Mutating a nanobody against a nuclear transport factor 2 family protein

The target is a nuclear transport factor 2 family protein from Gammaproteobacteria.

Target sequence: MKNKLLKIPVALGLALALSACGGPAEPEQTLEERVMARWQHMIERDFEAAWEYYTPGFQQTTPREDFADDMGRRPIRWQSSNLIRSECEKESCSVWVEVEYQPVGAPGPLREMRPVRINEERWLQIEGQWWFSPT

Starting nanobody, numbered sequentially along the chain: QVQLQESGGGLVQPGGSLRLSCAASGRTDGILAMSWFRQAPGKEREFVAVADWSGDSTFYADSVQGRFTVSRDDAKNTVYLQMNSLKPEDTAVYYCAILLLTEDYAIVFYWGQGTQVTVSA

A model of the two together, with the target as the first chain:
């Protein structure tokens, strides 16, 4: 009586299974990426896109179109932004962003000024994503 | 709101000096700049000088460069205009103005009430 070892080849279809199993998981953006992405939208005056970075609770109480209309009426132009630092505790971060402004509506040579100010922002991690919490 | 209070105007002879002051009070957390403008009768209001609160920069209109000096006192939220070698052409109402970042992240520009400077023989 001769016993033979039957080896069933394990099909390593991990790459195919990952590709076929409903596509890749959406990558999460880092805190820094989302902070700077929101500011880029504010600078470009794409306020509907900026709204997507606000907490779900804010979004439920402030419709996208109302947010965009409000931001668009403000006498302000954001020119550039620079992330200074962040300080995190678990799912809550304080973020300091240096923002350069153009003084719209200012007379004469004052329109050529580019004053800067550091803005302190609150960001919350909710179900694996970072959201801007205006307060 | 922010309130601006100018002082120091008056009558002076050509070649004389005056020092203007403007104190900001109320909601002053977001000062970006404080500045001086002037308006002579029948003319448009024109820029004179600015102190940038975000840095140490100052800037002057060509007509006053070398004669006027703007300075600030951060603790008092006050801007000064030292006016030397005054000329009849400097006769105007001088307005303090403030460039302010509000807590709603808007930039607004406020005028003071003005103070009269008269340069005549």
């Amino acid at each position: 009586m001769k016993n033979k070892l039957l080896k069933i080849p394990v099909a390593l279809g991990l790459a195919l299974a990952l590709s076929a199993c409903g596509g890749p998981a959406e990558p999460e953006q880092t805190l820094e990426e989302r902070v700077m992405a929101r500011w880029q939208h504010m600078i470009e005056r794409d306020f509907e896109a900026a709204w997507e970075y606000y907490t779900p609770g804010f979004q439920q109480t402030t419709p996208r179109e109302d947010f965009a209309d409000d931001m668009g009426r403000r006498p302000i132009r954001w020119q550039s932004s620079n992330l200074i630092r962040s300080e995190c505790e678990k799912e809550s971060c304080s973020v300091w962003v240096e923002v350069e402004y153009q003084p719209v509506g200012a007379p004469g040579p004052l329109r050529e000024m580019r004053p800067v100010r550091i803005n302190e922002e609150r960001w919350l991690q909710i179900e694996g994503q970072w959201w801007f919490s205006p307060t | 709101q922010v309130q601006l209070q100018e002082s120091g105007g008056g009558l002076v002879q050509p070649g004389g000096s005056l020092r203007l002051s403007c104190a900001a009070s109320g909601r002053t957390d977001g000062i970006l700049a404080m500045s001086w403008f002037r308006q002579a009768p029948g003319k448009e209001r024109e820029f004179v000088a600015v102190a940038d609160w975000s840095g140490d920069s100052t800037f002057y209109a060509d007509s006053v460069q070398g004669r006027f000096t703007v300075s600030r006192d951060d603790a008092k939220n006050t801007v000064y205009l030292q006016m030397n070698s005054l000329k009849p052409e400097d006769t105007a109402v001088y307005y303090c103005a403030i460039l302010l970042l509000t807590e709603d992240y808007a930039i607004v520009f406020y005028w003071g009430q003005g103070t009269q400077v008269t340069v005549s023989a």

All structures and outcomes here are computed predictions, not laboratory measurements.

1. The first variant changes the binder's valine 50 to isoleucine in CDR2, where the valine rests against the target's Leu110 and Met113. It ranks lower than the starting design, which remains the incumbent. The model cannot place the complex with confidence, so there are no new contacts to read, though the extra carbon may crowd a snug site.

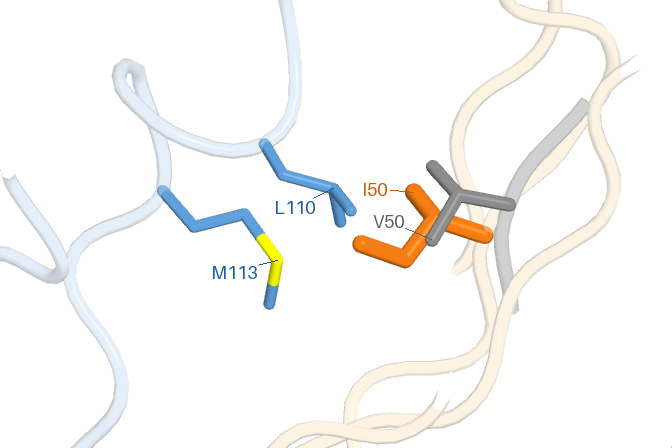
Valine 50 to isoleucine beside target Leu110 and Met113, with the old side chain gray, the new one orange and target residues blue. Each close-up shows one of several predicted models, with close polar atoms joined by dashes; a bond that most other predictions lack is treated as absent in the text.

2. In CDR3, the mutation is leucine 99 to valine, at a residue touching the target's Pro103. The calculation disfavors it. Again no reliable binding geometry emerges; perhaps the shorter side chain cannot reach the proline.

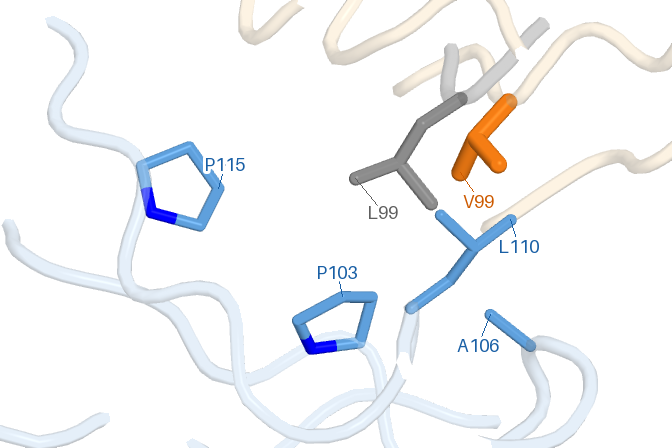
Leucine 99 to valine, with target Pro103, Ala106, Leu110 and Pro115.

3. This variant pairs phenylalanine 59 to tyrosine in CDR2 with leucine 99 to phenylalanine. Phe59 has no consistent target contact, while Leu99 meets the target's Pro103. The pair ranks far lower, and the placement is uncertain. Neither mutation is isolated, but together with the valine result this suggests that position 99 needs leucine's particular size and shape.

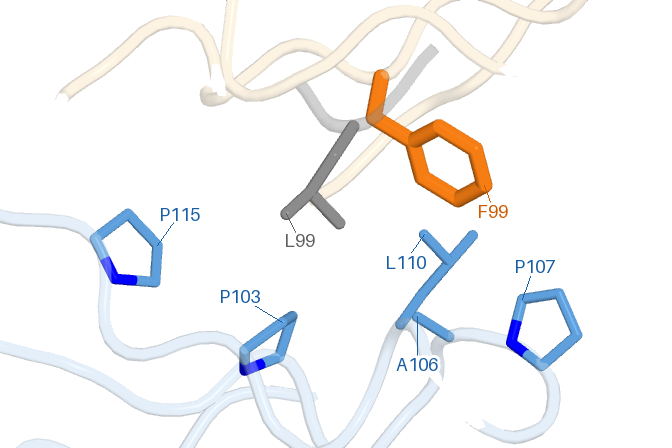
Leucine 99 to phenylalanine, with target Pro103, Ala106, Pro107, Leu110 and Pro115.

4. Two CDR3 mutations come together: glutamate 103 to aspartate and alanine 106 to tryptophan. The glutamate has no steady partner, and the alanine touches the target's Pro75. The variant is favored and becomes the incumbent, carrying both forward. Trp106 spreads across target Arg73, Arg74 and Pro75, while Asp103 only grazes target Arg117. The backbone hydrogen bond to Arg117 from the binder's Asp29 disappears, and one from its Leu101 appears. A broad ring suits proline and arginine surfaces, making tryptophan the likelier contributor, although this variant cannot separate the two.

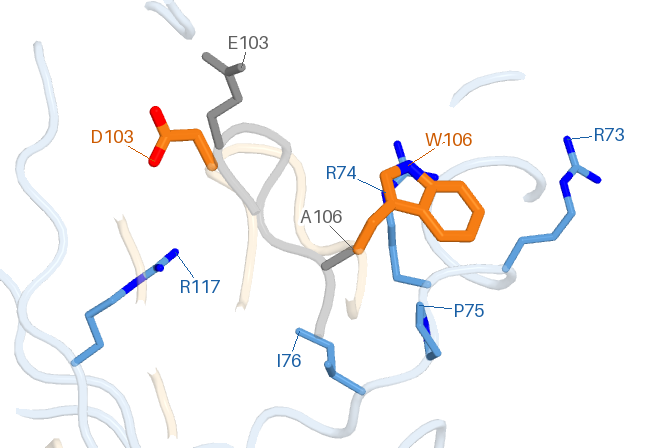
Alanine 106 to tryptophan and glutamate 103 to aspartate, with target Arg73, Arg74, Pro75, Ile76 and Arg117.

5. Next is tyrosine 105 to aspartate in CDR3, where the ring lies against the target's Met71, Arg74, Ile76, Trp78 and Tyr101. This ranks higher, so Asp105 joins the incumbent. The aspartate gives up Met71 and Arg74 but hydrogen bonds to Trp78 and Tyr101 and forms a salt bridge with target Arg117. Hydrogen bond donors and a positive charge suit a carboxylate, which probably outweighs the lost aromatic surface.

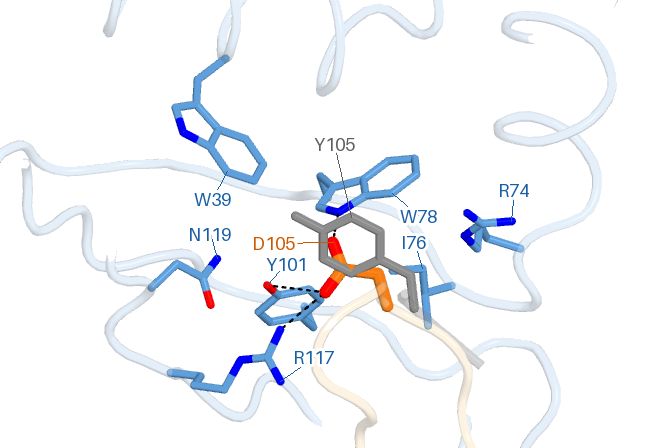
Tyrosine 105 to aspartate, with target Arg74, Ile76, Trp78, Tyr101 and Arg117.

6. In CDR1, the variant changes leucine 32 to isoleucine, at a residue leaning on the target's Pro115. The ranking is essentially unchanged, and the incumbent keeps its leucine. Isoleucine makes the same contact, so either branching pattern seems to serve.

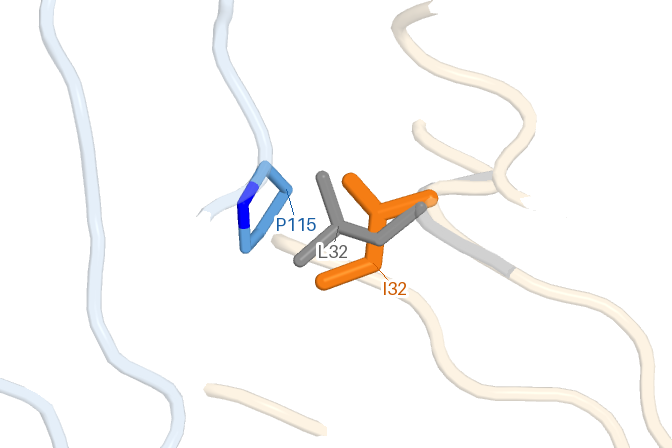
Leucine 32 to isoleucine beside target Pro115.

7. Now the mutation is tryptophan 106 to glutamate, replacing the ring that covers target Arg73, Arg74 and Pro75. The result is disfavored. Glutamate retains Arg74 and Pro75 but loses Arg73 and forms no salt bridge, and the binder's Leu101 and Thr102 lose their backbone hydrogen bonds to target Arg117. Despite the arginines, this patch seems to reward broad coverage more than negative charge.

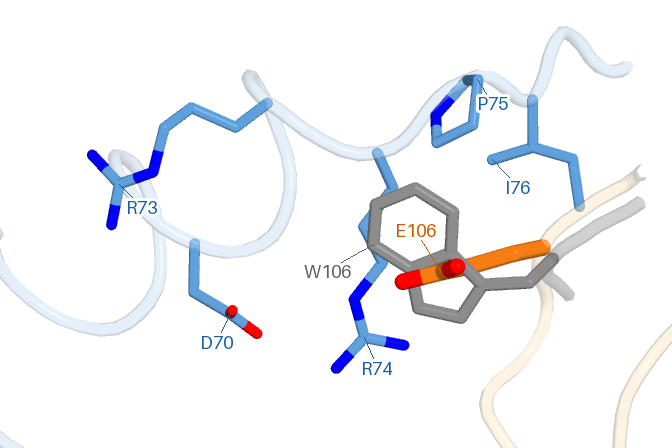
Tryptophan 106 to glutamate, with target Asp70, Arg73, Arg74, Pro75 and Ile76.

8. This variant takes isoleucine 107 to tyrosine in CDR3. The isoleucine sits among the target's Pro75, Pro103, Gly105 and Ala106. The calculation strongly disfavors the change. Tyrosine hydrogen bonds to the backbone of target Gly105 and Ala106 but loses Pro103, and the binder's Leu99 loses touch with that same alanine. The ring is probably too bulky, with the new bonds failing to repay the disturbed packing.

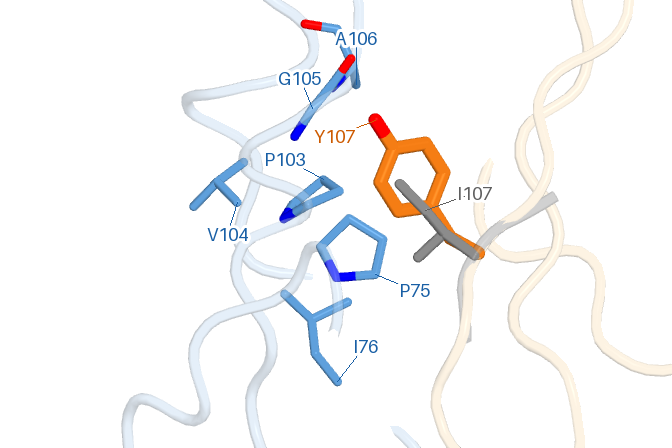
Isoleucine 107 to tyrosine, with target Pro75, Pro103, Gly105 and Ala106.

9. At the same site, isoleucine 107 to leucine replaces the side chain that touches target Pro75, Pro103, Gly105 and Ala106. Leucine ranks higher and enters the incumbent. It keeps both prolines and the glycine, trading Ala106 for target Ile76. Moving the branch outward likely fits this nonpolar hollow better without adding bulk.

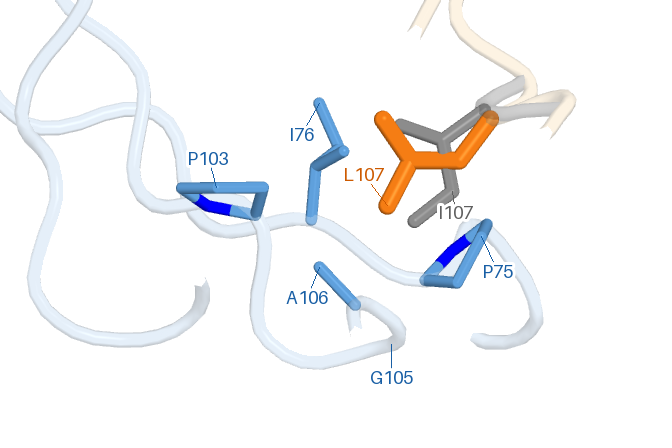
Isoleucine 107 to leucine, with target Pro75, Ile76, Pro103, Gly105 and Ala106.

10. In CDR2, the mutation is serine 54 to glycine. The serine touches the target's Pro115 and Val116 and hydrogen bonds to the valine's backbone. The variant ranks lower. Glycine makes no lasting contact, so the cost plausibly comes from removing a small polar anchor on the target's strand.

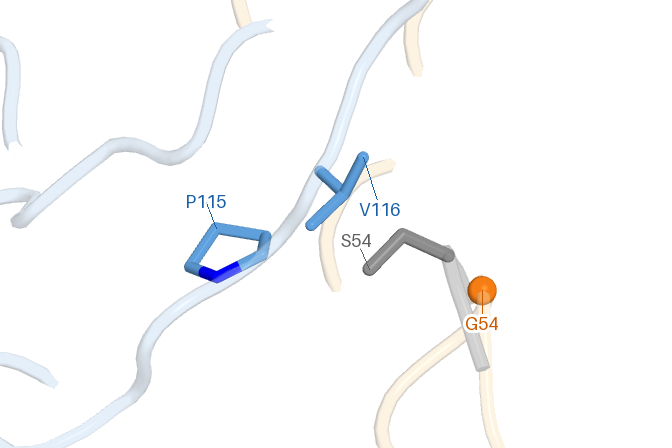
Serine 54 to glycine beside target Pro115 and Val116.

11. Here the change is alanine 33 to leucine in CDR1, where the methyl group meets the target's Met113. It is disfavored. Leucine reaches target Leu110 and Pro115 as well, but the binder's Asp52 leaves Met113 and takes over the hydrogen bond to target Val116 from Ser54, which also loses Pro115. The added bulk appears to gain contacts at CDR2's expense.

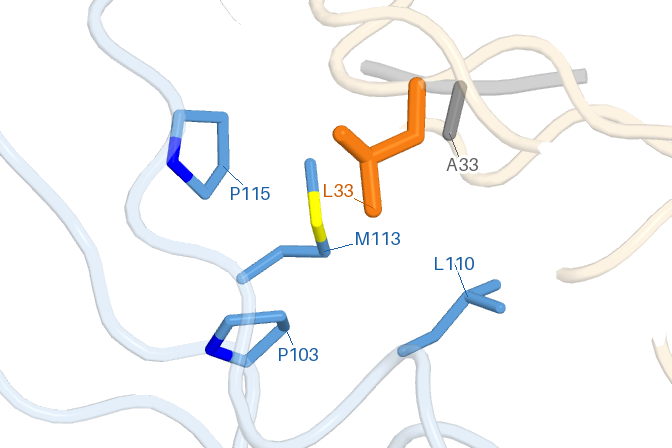
Alanine 33 to leucine, with target Pro103, Leu110, Met113 and Pro115.

12. Alanine 33 to leucine returns with aspartate 52 to asparagine in CDR2; both original residues touch the target's Met113. The combination ranks far lower. Leu33 meets target Met113 and Pro115, while Asn52 only brushes Met113, Arg114 and Pro115. The binder's Ser54 loses its packing, and its Leu101 loses the hydrogen bond to target Arg117. Since Leu33 alone costs less, asparagine probably adds to the penalty here.

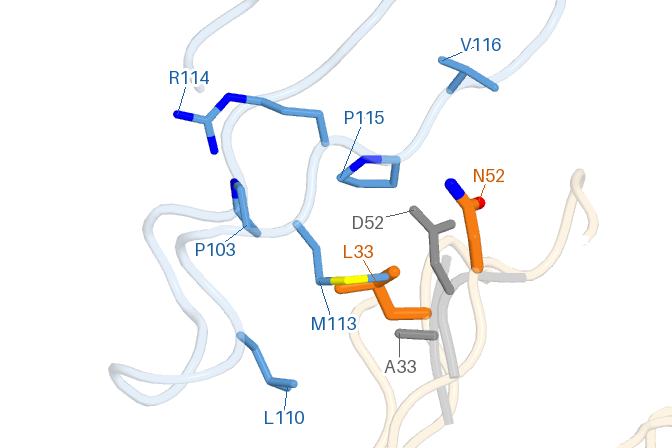
Alanine 33 to leucine and aspartate 52 to asparagine, with target Leu110, Met113, Arg114, Pro115 and Val116.

13. This variant combines leucine 32 to isoleucine with threonine 102 to arginine in CDR3. Leu32 touches the target's Pro115, and Thr102 hydrogen bonds through its backbone to target Arg117. The calculation disfavors the pair. Both contacts survive, so they do not explain the drop. Ile32 alone is neutral, which points toward the arginine, possibly because it brings positive charge near Arg117.

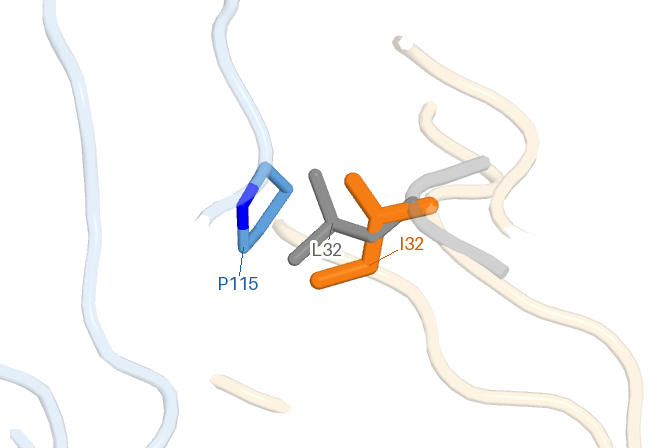
Leucine 32 to isoleucine, shown against target Pro115.

14. Aspartate 52 to asparagine is now paired with threonine 102 to arginine, at the residues contacting target Met113 and Arg117 respectively. The outcome is a lower rank, again with both contacts preserved. Each mutation makes the binder more positive against an arginine-rich surface, a possible cause that cannot be assigned to either one.

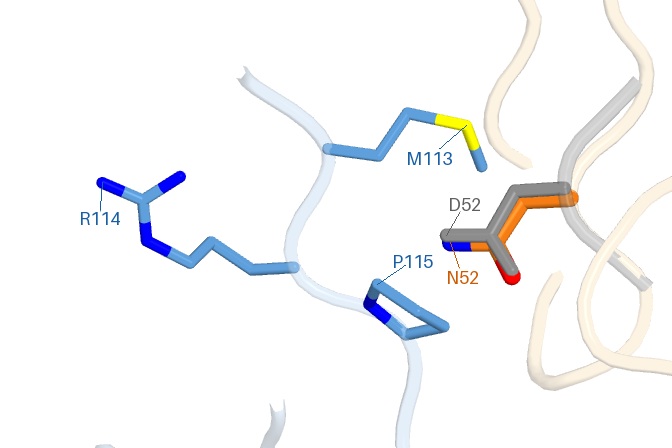
Aspartate 52 to asparagine, with target Met113, Arg114 and Pro115.

15. The same positions take aspartate 52 to lysine and threonine 102 to alanine, replacing the side chain on target Met113 and the residue bonded to target Arg117. This is strongly disfavored. Both contacts persist, but the binder's Val50 loses Met113, and its Ser54 loses target Pro115 and the hydrogen bond to Val116. A long, positive lysine may unsettle CDR2, though the alanine could share responsibility.

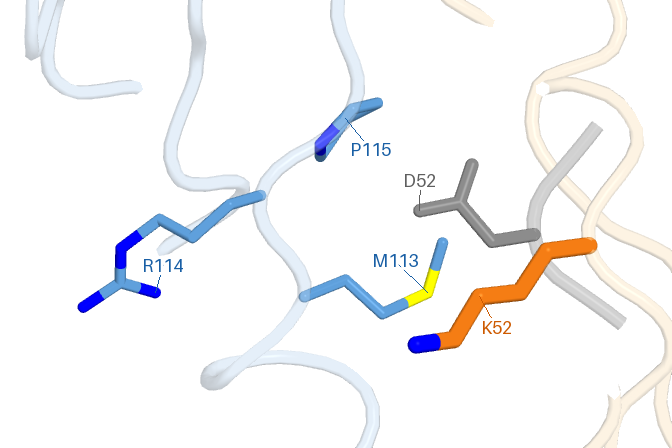
Aspartate 52 to lysine, with target Met113, Arg114 and Pro115.

16. In CDR1, leucine 32 to isoleucine accompanies alanine 33 to leucine; the originals touch target Pro115 and Met113 respectively. The variant ranks about level with the incumbent, which stays. Ile32 holds Pro115, and Leu33 reaches target Leu110, Met113 and Pro115. The binder's Asp52 again loses Met113, but this time Ser54 keeps its contacts, perhaps because isoleucine helps accommodate the larger neighbor.

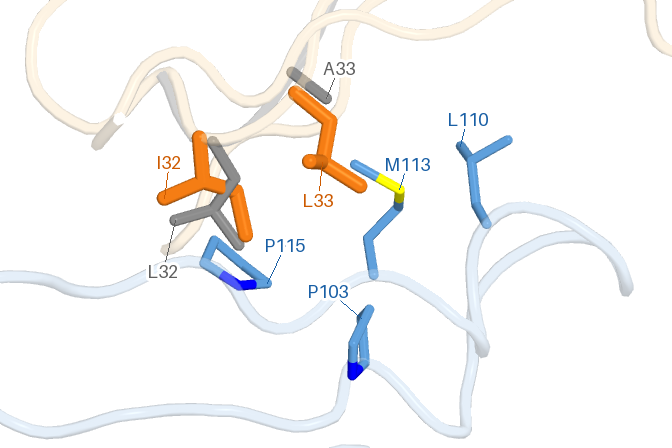
Alanine 33 to leucine and leucine 32 to isoleucine, with target Pro103, Leu110, Met113 and Pro115.

17. The mutation here is serine 54 to arginine, removing the residue that meets target Pro115 and Val116 and bonds to the latter's backbone. It ranks far lower. Arginine merely skims Val116 without the hydrogen bond, while the binder's Asp52 and Asp105 lose packing against target Met113 and Tyr101 respectively. As with glycine, the anchor is gone, and the added length and charge probably make matters worse.

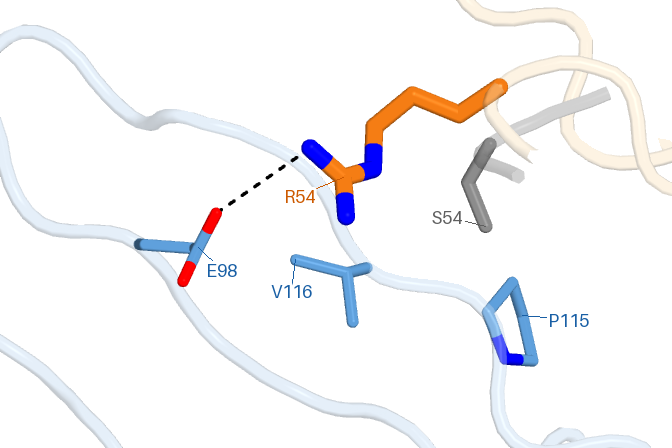
Serine 54 to arginine, with target Glu98, Pro115 and Val116.

The best design overall is variant 9, carrying glutamate 103 to aspartate, tyrosine 105 to aspartate, alanine 106 to tryptophan and isoleucine 107 to leucine. It ranks far higher than the start and has a confidently predicted interface.

Final sequence: QVQLQESGGGLVQPGGSLRLSCAASGRTDGILAMSWFRQAPGKEREFVAVADWSGDSTFYADSVQGRFTVSRDDAKNTVYLQMNSLKPEDTAVYYCAILLLTDDDWLVFYWGQGTQVTVSA

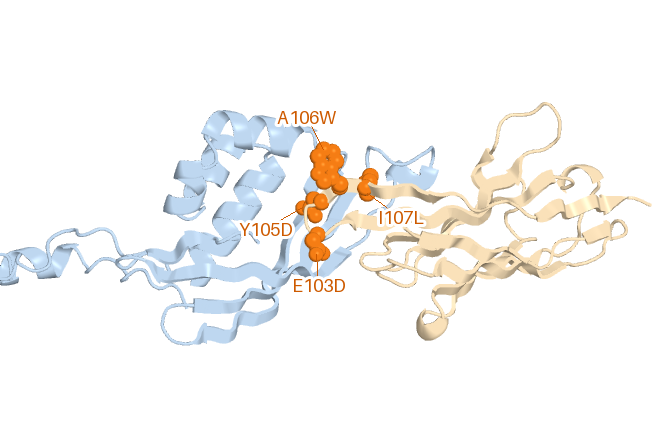
The final complex, with the target pale blue, the binder pale orange and side chains that differ from the start as orange spheres.

The predictions favor a binder whose CDR3 matches each patch of this target. Position 105 takes an aspartate facing target Trp78, Tyr101 and Arg117. Position 106 takes a broad aromatic ring over target Arg73 to Pro75, and leucines at 99 and 107 fit around target Pro103. The backbones of binder residues 101 and 102 bond to target Arg117, and that of 104 to target Arg74.

Elsewhere, the calculations favor keeping Val50 against target Leu110 and Met113, Ala33 and Asp52 beside Met113, and Ser54 bonded to the backbone of target Val116. Either leucine or isoleucine serves at 32. The binder's Phe37, Phe47 and Phe109 cover the nonpolar patch around target Leu110, though none is varied here.

The predictions argue against tyrosine at 107, glutamate at 106, resizing 50, 54 or 99, and enlarging 33 on its own. Every variant that adds positive charge at 52, 54 or 102 also ranks lower, although most of those carry a second mutation.